The patch this nanobody covers is mostly helix, with a strand and loops alongside, and it mixes exposed aromatic side chains with charged ones. It belongs to a DUF4258 domain-containing protein from Lentzea. All structures here are computed, and each outcome is read from those models rather than measured.

Target sequence: MDHLHRIEYRRRKPSGALDLELVEEVVDHGWYIRKGEEWRRHYTLECAHDFLSRTETKAGTFAVSVWRDGVRVCTVAMEWSPTKG

Starting nanobody: EVQLQESGGGLVQAGGSLRLSCAASGSIAGYNFAGWYRQAPGKQREVVAVISRLGFPDYVDSVKGRFTISRDNAKNTVYLQMNSLKPEDTAVYYCNVSRIRNRDDSEWGKGTLVTVSS

Folding the sequences together gives this model.
């Protein structure tokens, strides 16, 4: 069963405020995962690294949230740096 | 697209071990996820283990501590080490690789049968 993931990328300002900068939607085919909170964090990081690289997003700190079929299932904080690997 | 071929299945007694391999015809380094799934007779295919491109694994609860997934992107191979096998692990095991987005880039192998006798 396919599930829709909406992924929201919020850049953290020096003040601590989070500004929504990017949004994407991807389909999850249900064989990836689902259960453990740890896996949801890793899935979210995979999505973020792939998307931020492809959109050539400038370095920064992001809060990345995944919404699965309209329900938020994960939020992770991450440091993003393009091309550094 | 890549083609996947599983191997390593067979008949084993409960408590035994098997190592499944999934050889890809081309590079799997660009696939965000690789995984092993299984389908027992009369049941739906279920996820067993997945591993991200960055090397983070996850497992269905029934196999945690007994199974280990790994991927070797240089050899274009995905592995499943299966220890402490139980009769309930009997199934056809399928390998899969997929990308997060873009056109159903999910690829499946043909499966390898694992039979665990009690």
């Amino acid at each position: 069963m396919d599930h829709l993931h909406r992924i929201e990328y919020r850049r953290r300002k020096p003040s601590g405020a989070l500004d929504l900068e990017l949004v994407e939607e991807v389909v999850d085919h249900g064989w990836y995962i689902r259960k453990g909170e740890e896996w949801r964090r890793h899935y979210t990081l995979e999505c973020a690294h792939d998307f931020l690289s492809r959109t050539e997003t400038k370095a920064g700190t992001f809060a990345v949230s995944v919404w699965r079929d309209g329900v938020r299932v994960c939020t992770v904080a991450m440091e993003w740096s393009p091309t550094k690997g | 697209e890549v083609q996947l071929q599983e191997s390593g299945g067979g008949l084993v007694q409960a408590g035994g071990s098997l190592r499944l391999s999934c050889a890809a015809s081309g590079s799997i380094a660009g696939y965000n996820f690789a995984g092993w799934y299984r389908q027992a007779p009369g049941k739906q295919r279920e996820v067993v283990a997945v591993i991200s491109r960055l090397g983070f694994p996850d497992y269905v609860d029934s196999v945690k501590g007994r199974f280990t997934i790994s991927r070797d992107n240089a050899k274009n191979t995905v592995y499943l080490q299966m220890n402490s096998l139980k009769p309930e692990d009997t199934a056809v095991y399928y390998c899969n690789v997929s990308r997060i987005r873009n056109r159903d880039d999910s690829e499946w192998g043909k499966g390898t049968l694992v039979t665990v006798s009690s």

Numbering runs sequentially along each chain, not by an antibody scheme. In the starting model, binder F33, V50 and D58 lie against target W39, CDR2 gathers around target E46 and H42, and CDR3 reaches target V26, C47, E24 and D50.

### Step 1: position 98

Changing S to F at position 98, in CDR3, leaves computed binding about the same. The serine only grazes target W31, and the phenylalanine finds no stable contact, while binder L54 loses its packing on target E46. The added ring appears to have nothing to work with, and the starting design is kept.

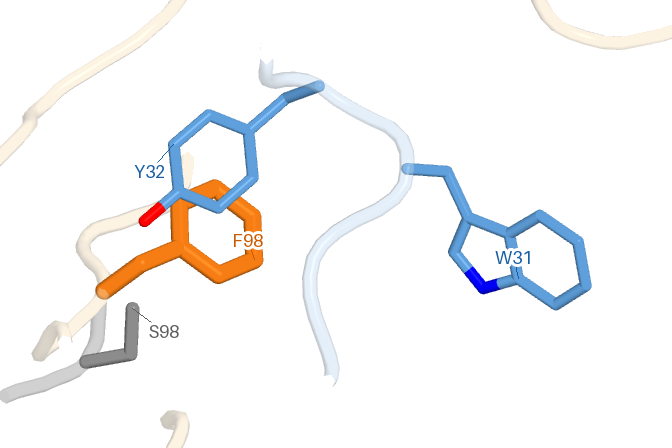
S to F at position 98 near target W31 and Y32, with the old side chain gray, the new one orange and target residues blue. Throughout, dashed lines are the polar contacts of just the one model drawn; the description keeps to bonds found in a majority of the models.

### Step 2: positions 33 and 106

With F to L at position 33 (CDR1) and S to F at position 106 (CDR3), the nanobody is predicted to bind more weakly. Binder F33 had rested on target W39 and Y43, whereas S106 had no regular partner. The variant cannot be placed reliably on the target, so neither substitution can be singled out. Both are dropped.

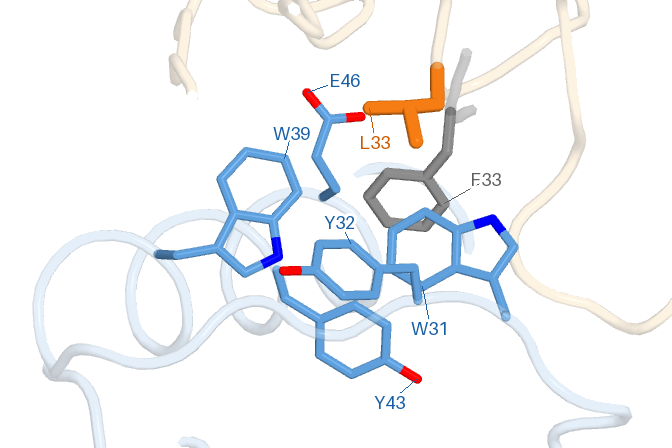
F to L at position 33, with target W31, Y32, W39, Y43 and E46.

### Step 3: position 52

S to P at position 52, in CDR2, sends computed binding down. The serine sat against target E46, and with proline the docking becomes uncertain. Proline restricts the backbone and removes its NH, which may distort the loop that meets E46. Serine stays.

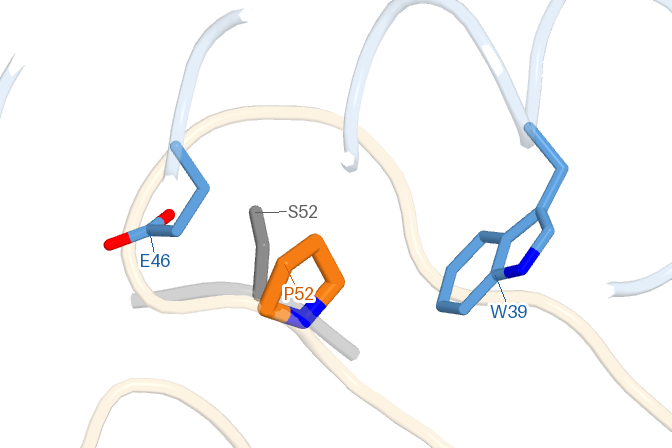
S to P at position 52, beside target W39 and E46.

### Step 4: positions 56 and 101

Combining F to S at position 56 (CDR2) with R to N at position 101 (CDR3) lowers computed binding. This removes both a ring that lay on target H42 and an arginine that formed salt bridges with target E24 and D50. No dependable binding mode emerges. Either loss could be responsible, and the pair is discarded.

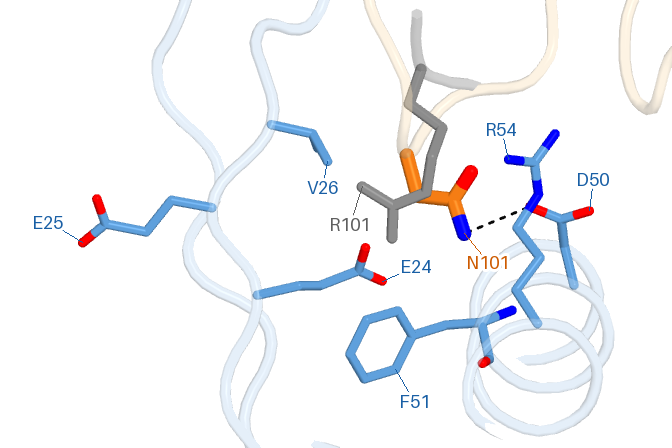
R to N at position 101, among target E24, E25, V26, D50, F51 and R54.

### Step 5: position 52

After S to L at position 52, the design is predicted to bind much more tightly. Serine touched only target E46, but leucine also packs on W39 and H42. Nearby, binder D58 settles against target K35, and binder D61 forms a salt bridge with it. Leucine probably fills a space between the rings that serine left open, without proline's backbone restriction. This becomes the best design so far.

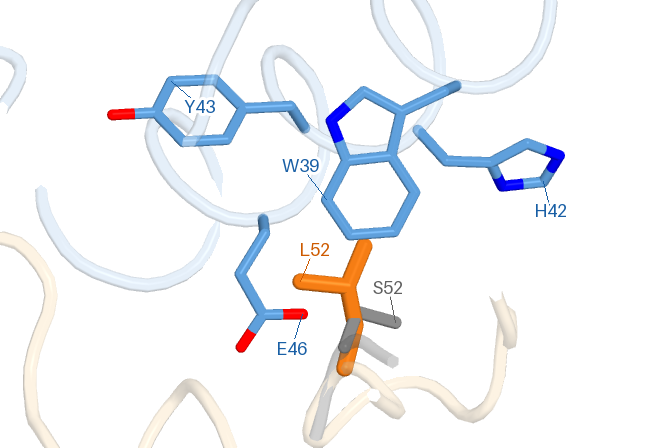
S to L at position 52, with target W39, H42, Y43 and E46.

### Step 6: position 100

Computed binding drops sharply with I to N at position 100, in CDR3. The isoleucine packed on target E46 and C47, and the asparagine variant has no trustworthy placement. Although similar in size, asparagine is polar, so this spot likely needs a hydrophobic surface. Isoleucine is retained.

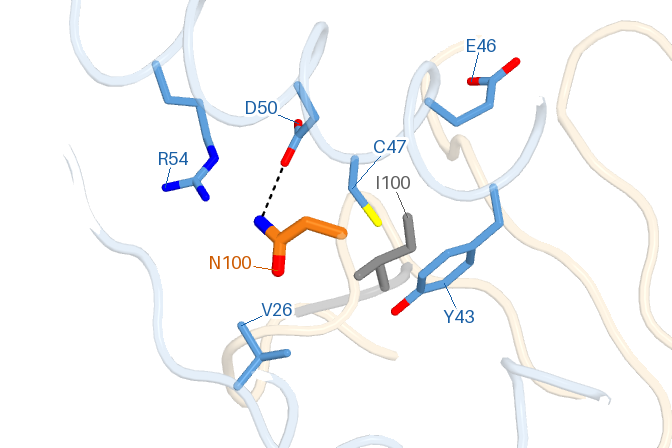
I to N at position 100, surrounded by target V26, Y43, E46, C47, D50 and R54.

### Step 7: position 53

R to G at position 53, in CDR2, raises computed binding. The arginine's salt bridge with target E46 gives way to a hydrogen bond from the glycine backbone. Binder L54 also gains packing on target L45, and binder I100 on target Y43. Glycine may let the loop sit closer to the helix, which could be worth more than the charge pair. It is carried forward.

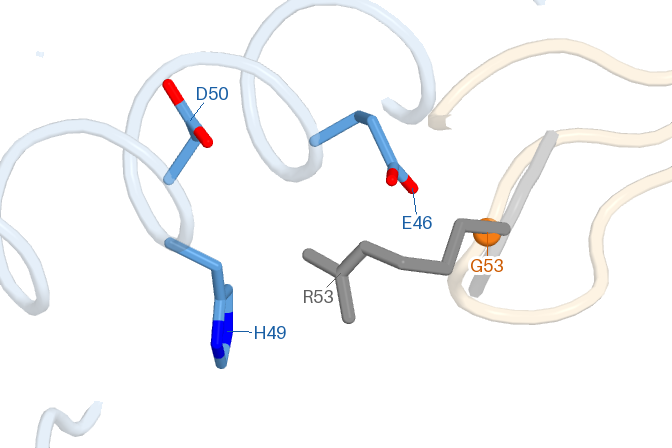
R to G at position 53, near target E46, H49 and D50.

### Step 8: position 33

On its own, F to L at position 33 makes little difference to computed binding. Leucine keeps the contacts with target W31 and W39 but gives up Y43, which binder L52 picks up. Binder R103 gains a salt bridge with target D2, and L54 loses target L45. A ring seems dispensable here, though the changed background means this does not prove that position 106 caused the loss in step 2. F33 stays.

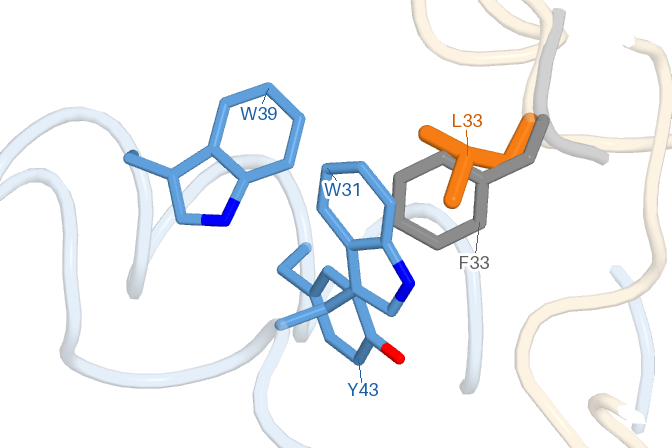
F to L at position 33, facing target W31, W39 and Y43.

### Step 9: position 54

With L to Y at position 54, in CDR2, the nanobody is predicted to bind far more weakly. Leucine packed on target L45, E46 and H49 and made a backbone hydrogen bond to E46. Tyrosine keeps only the packing on E46, and a new contact between binder I100 and target V26 does not compensate. The long, rigid ring probably fits poorly against the helix, and it is not kept.

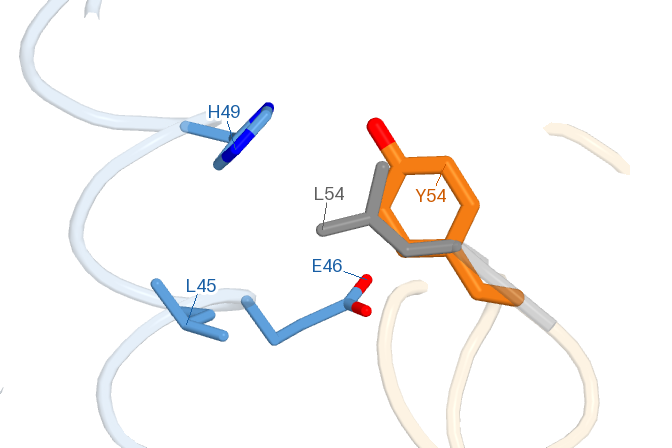
L to Y at position 54, alongside target L45, E46 and H49.

### Step 10: position 56

Computed binding goes up for F to Y at position 56. Both rings pack on target E38, W39 and H42, so the contacts do not explain the gain. The hydroxyl may suit the polar surroundings, but no new hydrogen bond appears. Tyrosine joins the best design so far.

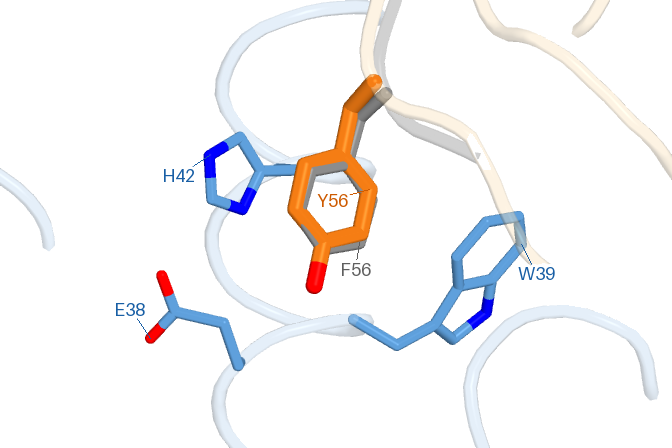
F to Y at position 56, with target E38, W39 and H42.

### Step 11: position 98

S to R at position 98 brings computed binding down. Unlike the serine, arginine packs on target W31, but binder V47 loses its contact with that ring and F33 loses target W39. Binder N32 also switches its hydrogen bond from target D50 to E46. Arginine seems to unsettle its neighbors, a cost that phenylalanine, which stayed off the target, may have avoided. Serine remains.

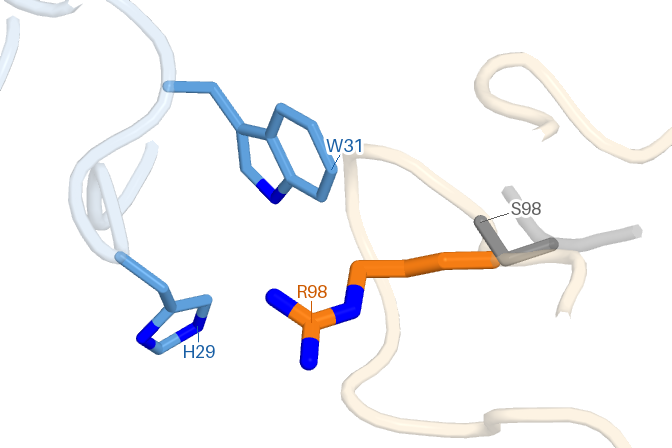
S to R at position 98, near target H29 and W31.

### Step 12: positions 99 and 103

Together, R to Y at position 99 and R to P at position 103, both in CDR3, give a design predicted to bind more tightly. Neither residue at 99 holds onto the target, and proline packs on target W31 as arginine did. The differences lie elsewhere: the binder I100 backbone now hydrogen bonds to target Y43, and binder D104 to W31, while Y56 loses target E38 and R101 loses target F51. The loop may be better arranged, but neither substitution can claim the credit alone. Both are carried forward.

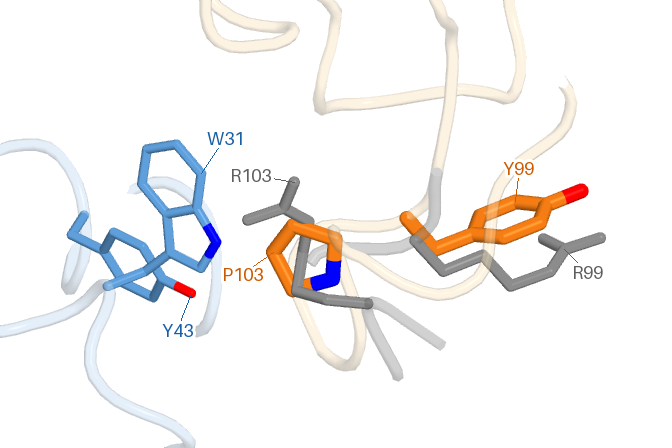
R to P at position 103 and R to Y at position 99, with target W31 and Y43.

### Step 13: position 59

Computed binding holds roughly steady with Y to L at position 59, in CDR2. Both residues hydrogen bond to target K35 through the backbone, which probably explains why the side chain matters little. Binder Y56 regains target E38 and R101 touches target V26, with no clear benefit. Tyrosine is kept.

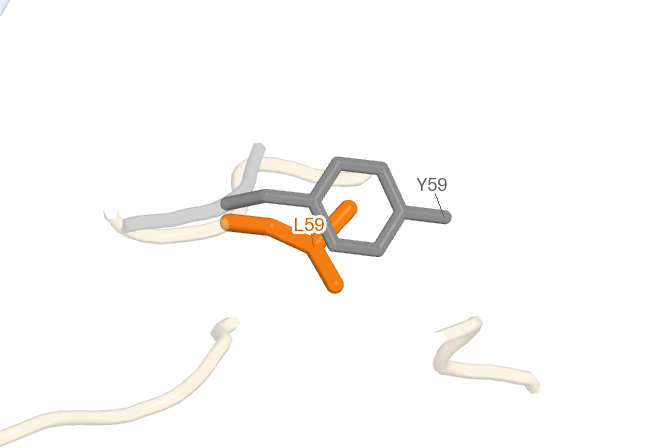
Y to L at position 59, with no target residue close enough to be drawn.

### Step 14: position 53

G to H at position 53 cuts computed binding steeply. The backbone hydrogen bond to target E46 survives, and binder N32, F33 and D58 gain contacts with target E46, Y43 and R34, respectively. However, CDR3 loses its hydrogen bonds to target Y43 and W31, along with P103's packing on W31. Since glycine also outperformed arginine, a bulky side chain here may shift how the whole nanobody sits. Glycine stays.

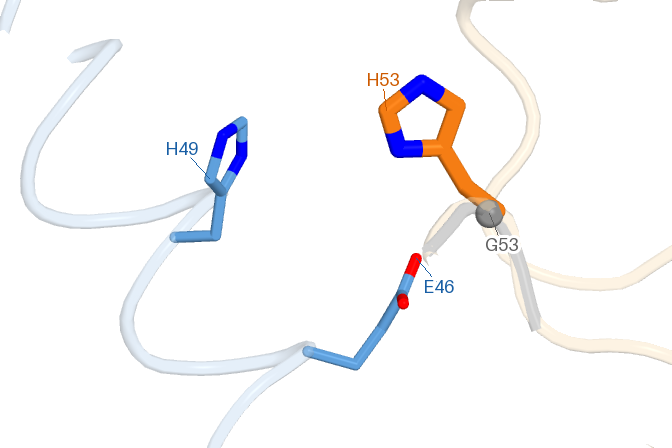
G to H at position 53, next to target E46 and H49.

### Step 15: positions 98 and 101

The pairing of S to R at position 98 with R to H at position 101 is predicted to bind much more weakly. R98 finds no lasting partner. H101 packs on target V26 and C47 but lacks the arginine's salt bridges to E24 and D50 and its hydrogen bond to the C47 backbone. Binder P103 moves from target W31 to H29, and D104 releases W31. Histidine, shorter and mostly neutral, plausibly suits this acidic spot poorly, but R98 was already unfavorable alone, so the blame cannot be divided. Neither is kept.

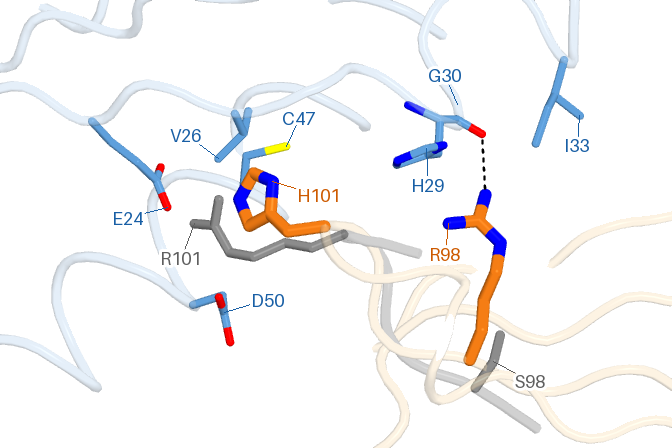
R to H at position 101 and S to R at position 98, with target E24, V26, H29, G30, I33, C47 and D50.

### Step 16: position 56

For Y to I at position 56, computed binding goes down a long way. Tyrosine spanned target W39 and H42, while isoleucine reaches only H42. Binder D58 gains a salt bridge with target R34 and P103 touches target H29, but the CDR3 hydrogen bonds to Y43 and W31 disappear. A broad aromatic face seems necessary to cover both target rings, so tyrosine is retained.

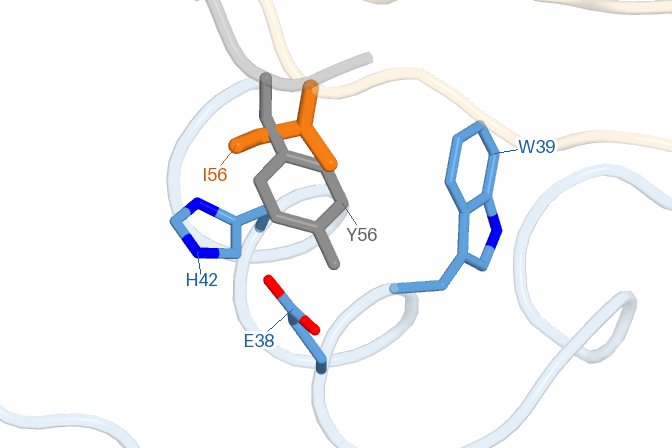
Y to I at position 56, beside target E38, W39 and H42.

### The resulting design

The best design overall comes from step 12 and carries L52, G53, Y56, Y99 and P103. Its interface is modelled with confidence, and it is predicted to bind much more tightly than the start.

Final nanobody: EVQLQESGGGLVQAGGSLRLSCAASGSIAGYNFAGWYRQAPGKQREVVAVILGLGYPDYVDSVKGRFTISRDNAKNTVYLQMNSLKPEDTAVYYCNVSYIRNPDDSEWGKGTLVTVSS

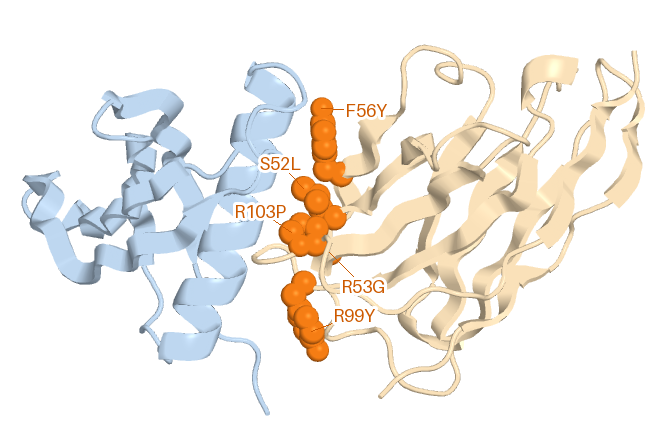
The final complex, with the target pale blue, the binder pale orange and side chains that differ from the start as orange spheres.

### What this target wants

The predictions favor close hydrophobic packing along the target helix. On the binder, that means leucine at 52 against target W39, H42 and E46, an aromatic residue at 56 (preferably tyrosine) over W39 and H42, leucine at 54 against E46 and H49, and isoleucine at 100 against Y43, E46 and C47. Target E46 seems best served by backbone hydrogen bonds from binder 53 and 54, with glycine at 53.

Around that core, the favored model pairs binder R101 with target E24 and D50, although that position was never changed alone, and binder D61 with target K35. Binder Y99 and P103 are supported only as a pair, with P103 and D104 meeting target W31. Positions 33 and 59 each tolerate leucine.

The predictions argue against proline at 52, bulk at 53, tyrosine at 54, isoleucine at 56, arginine at 98 and a polar residue such as asparagine at 100.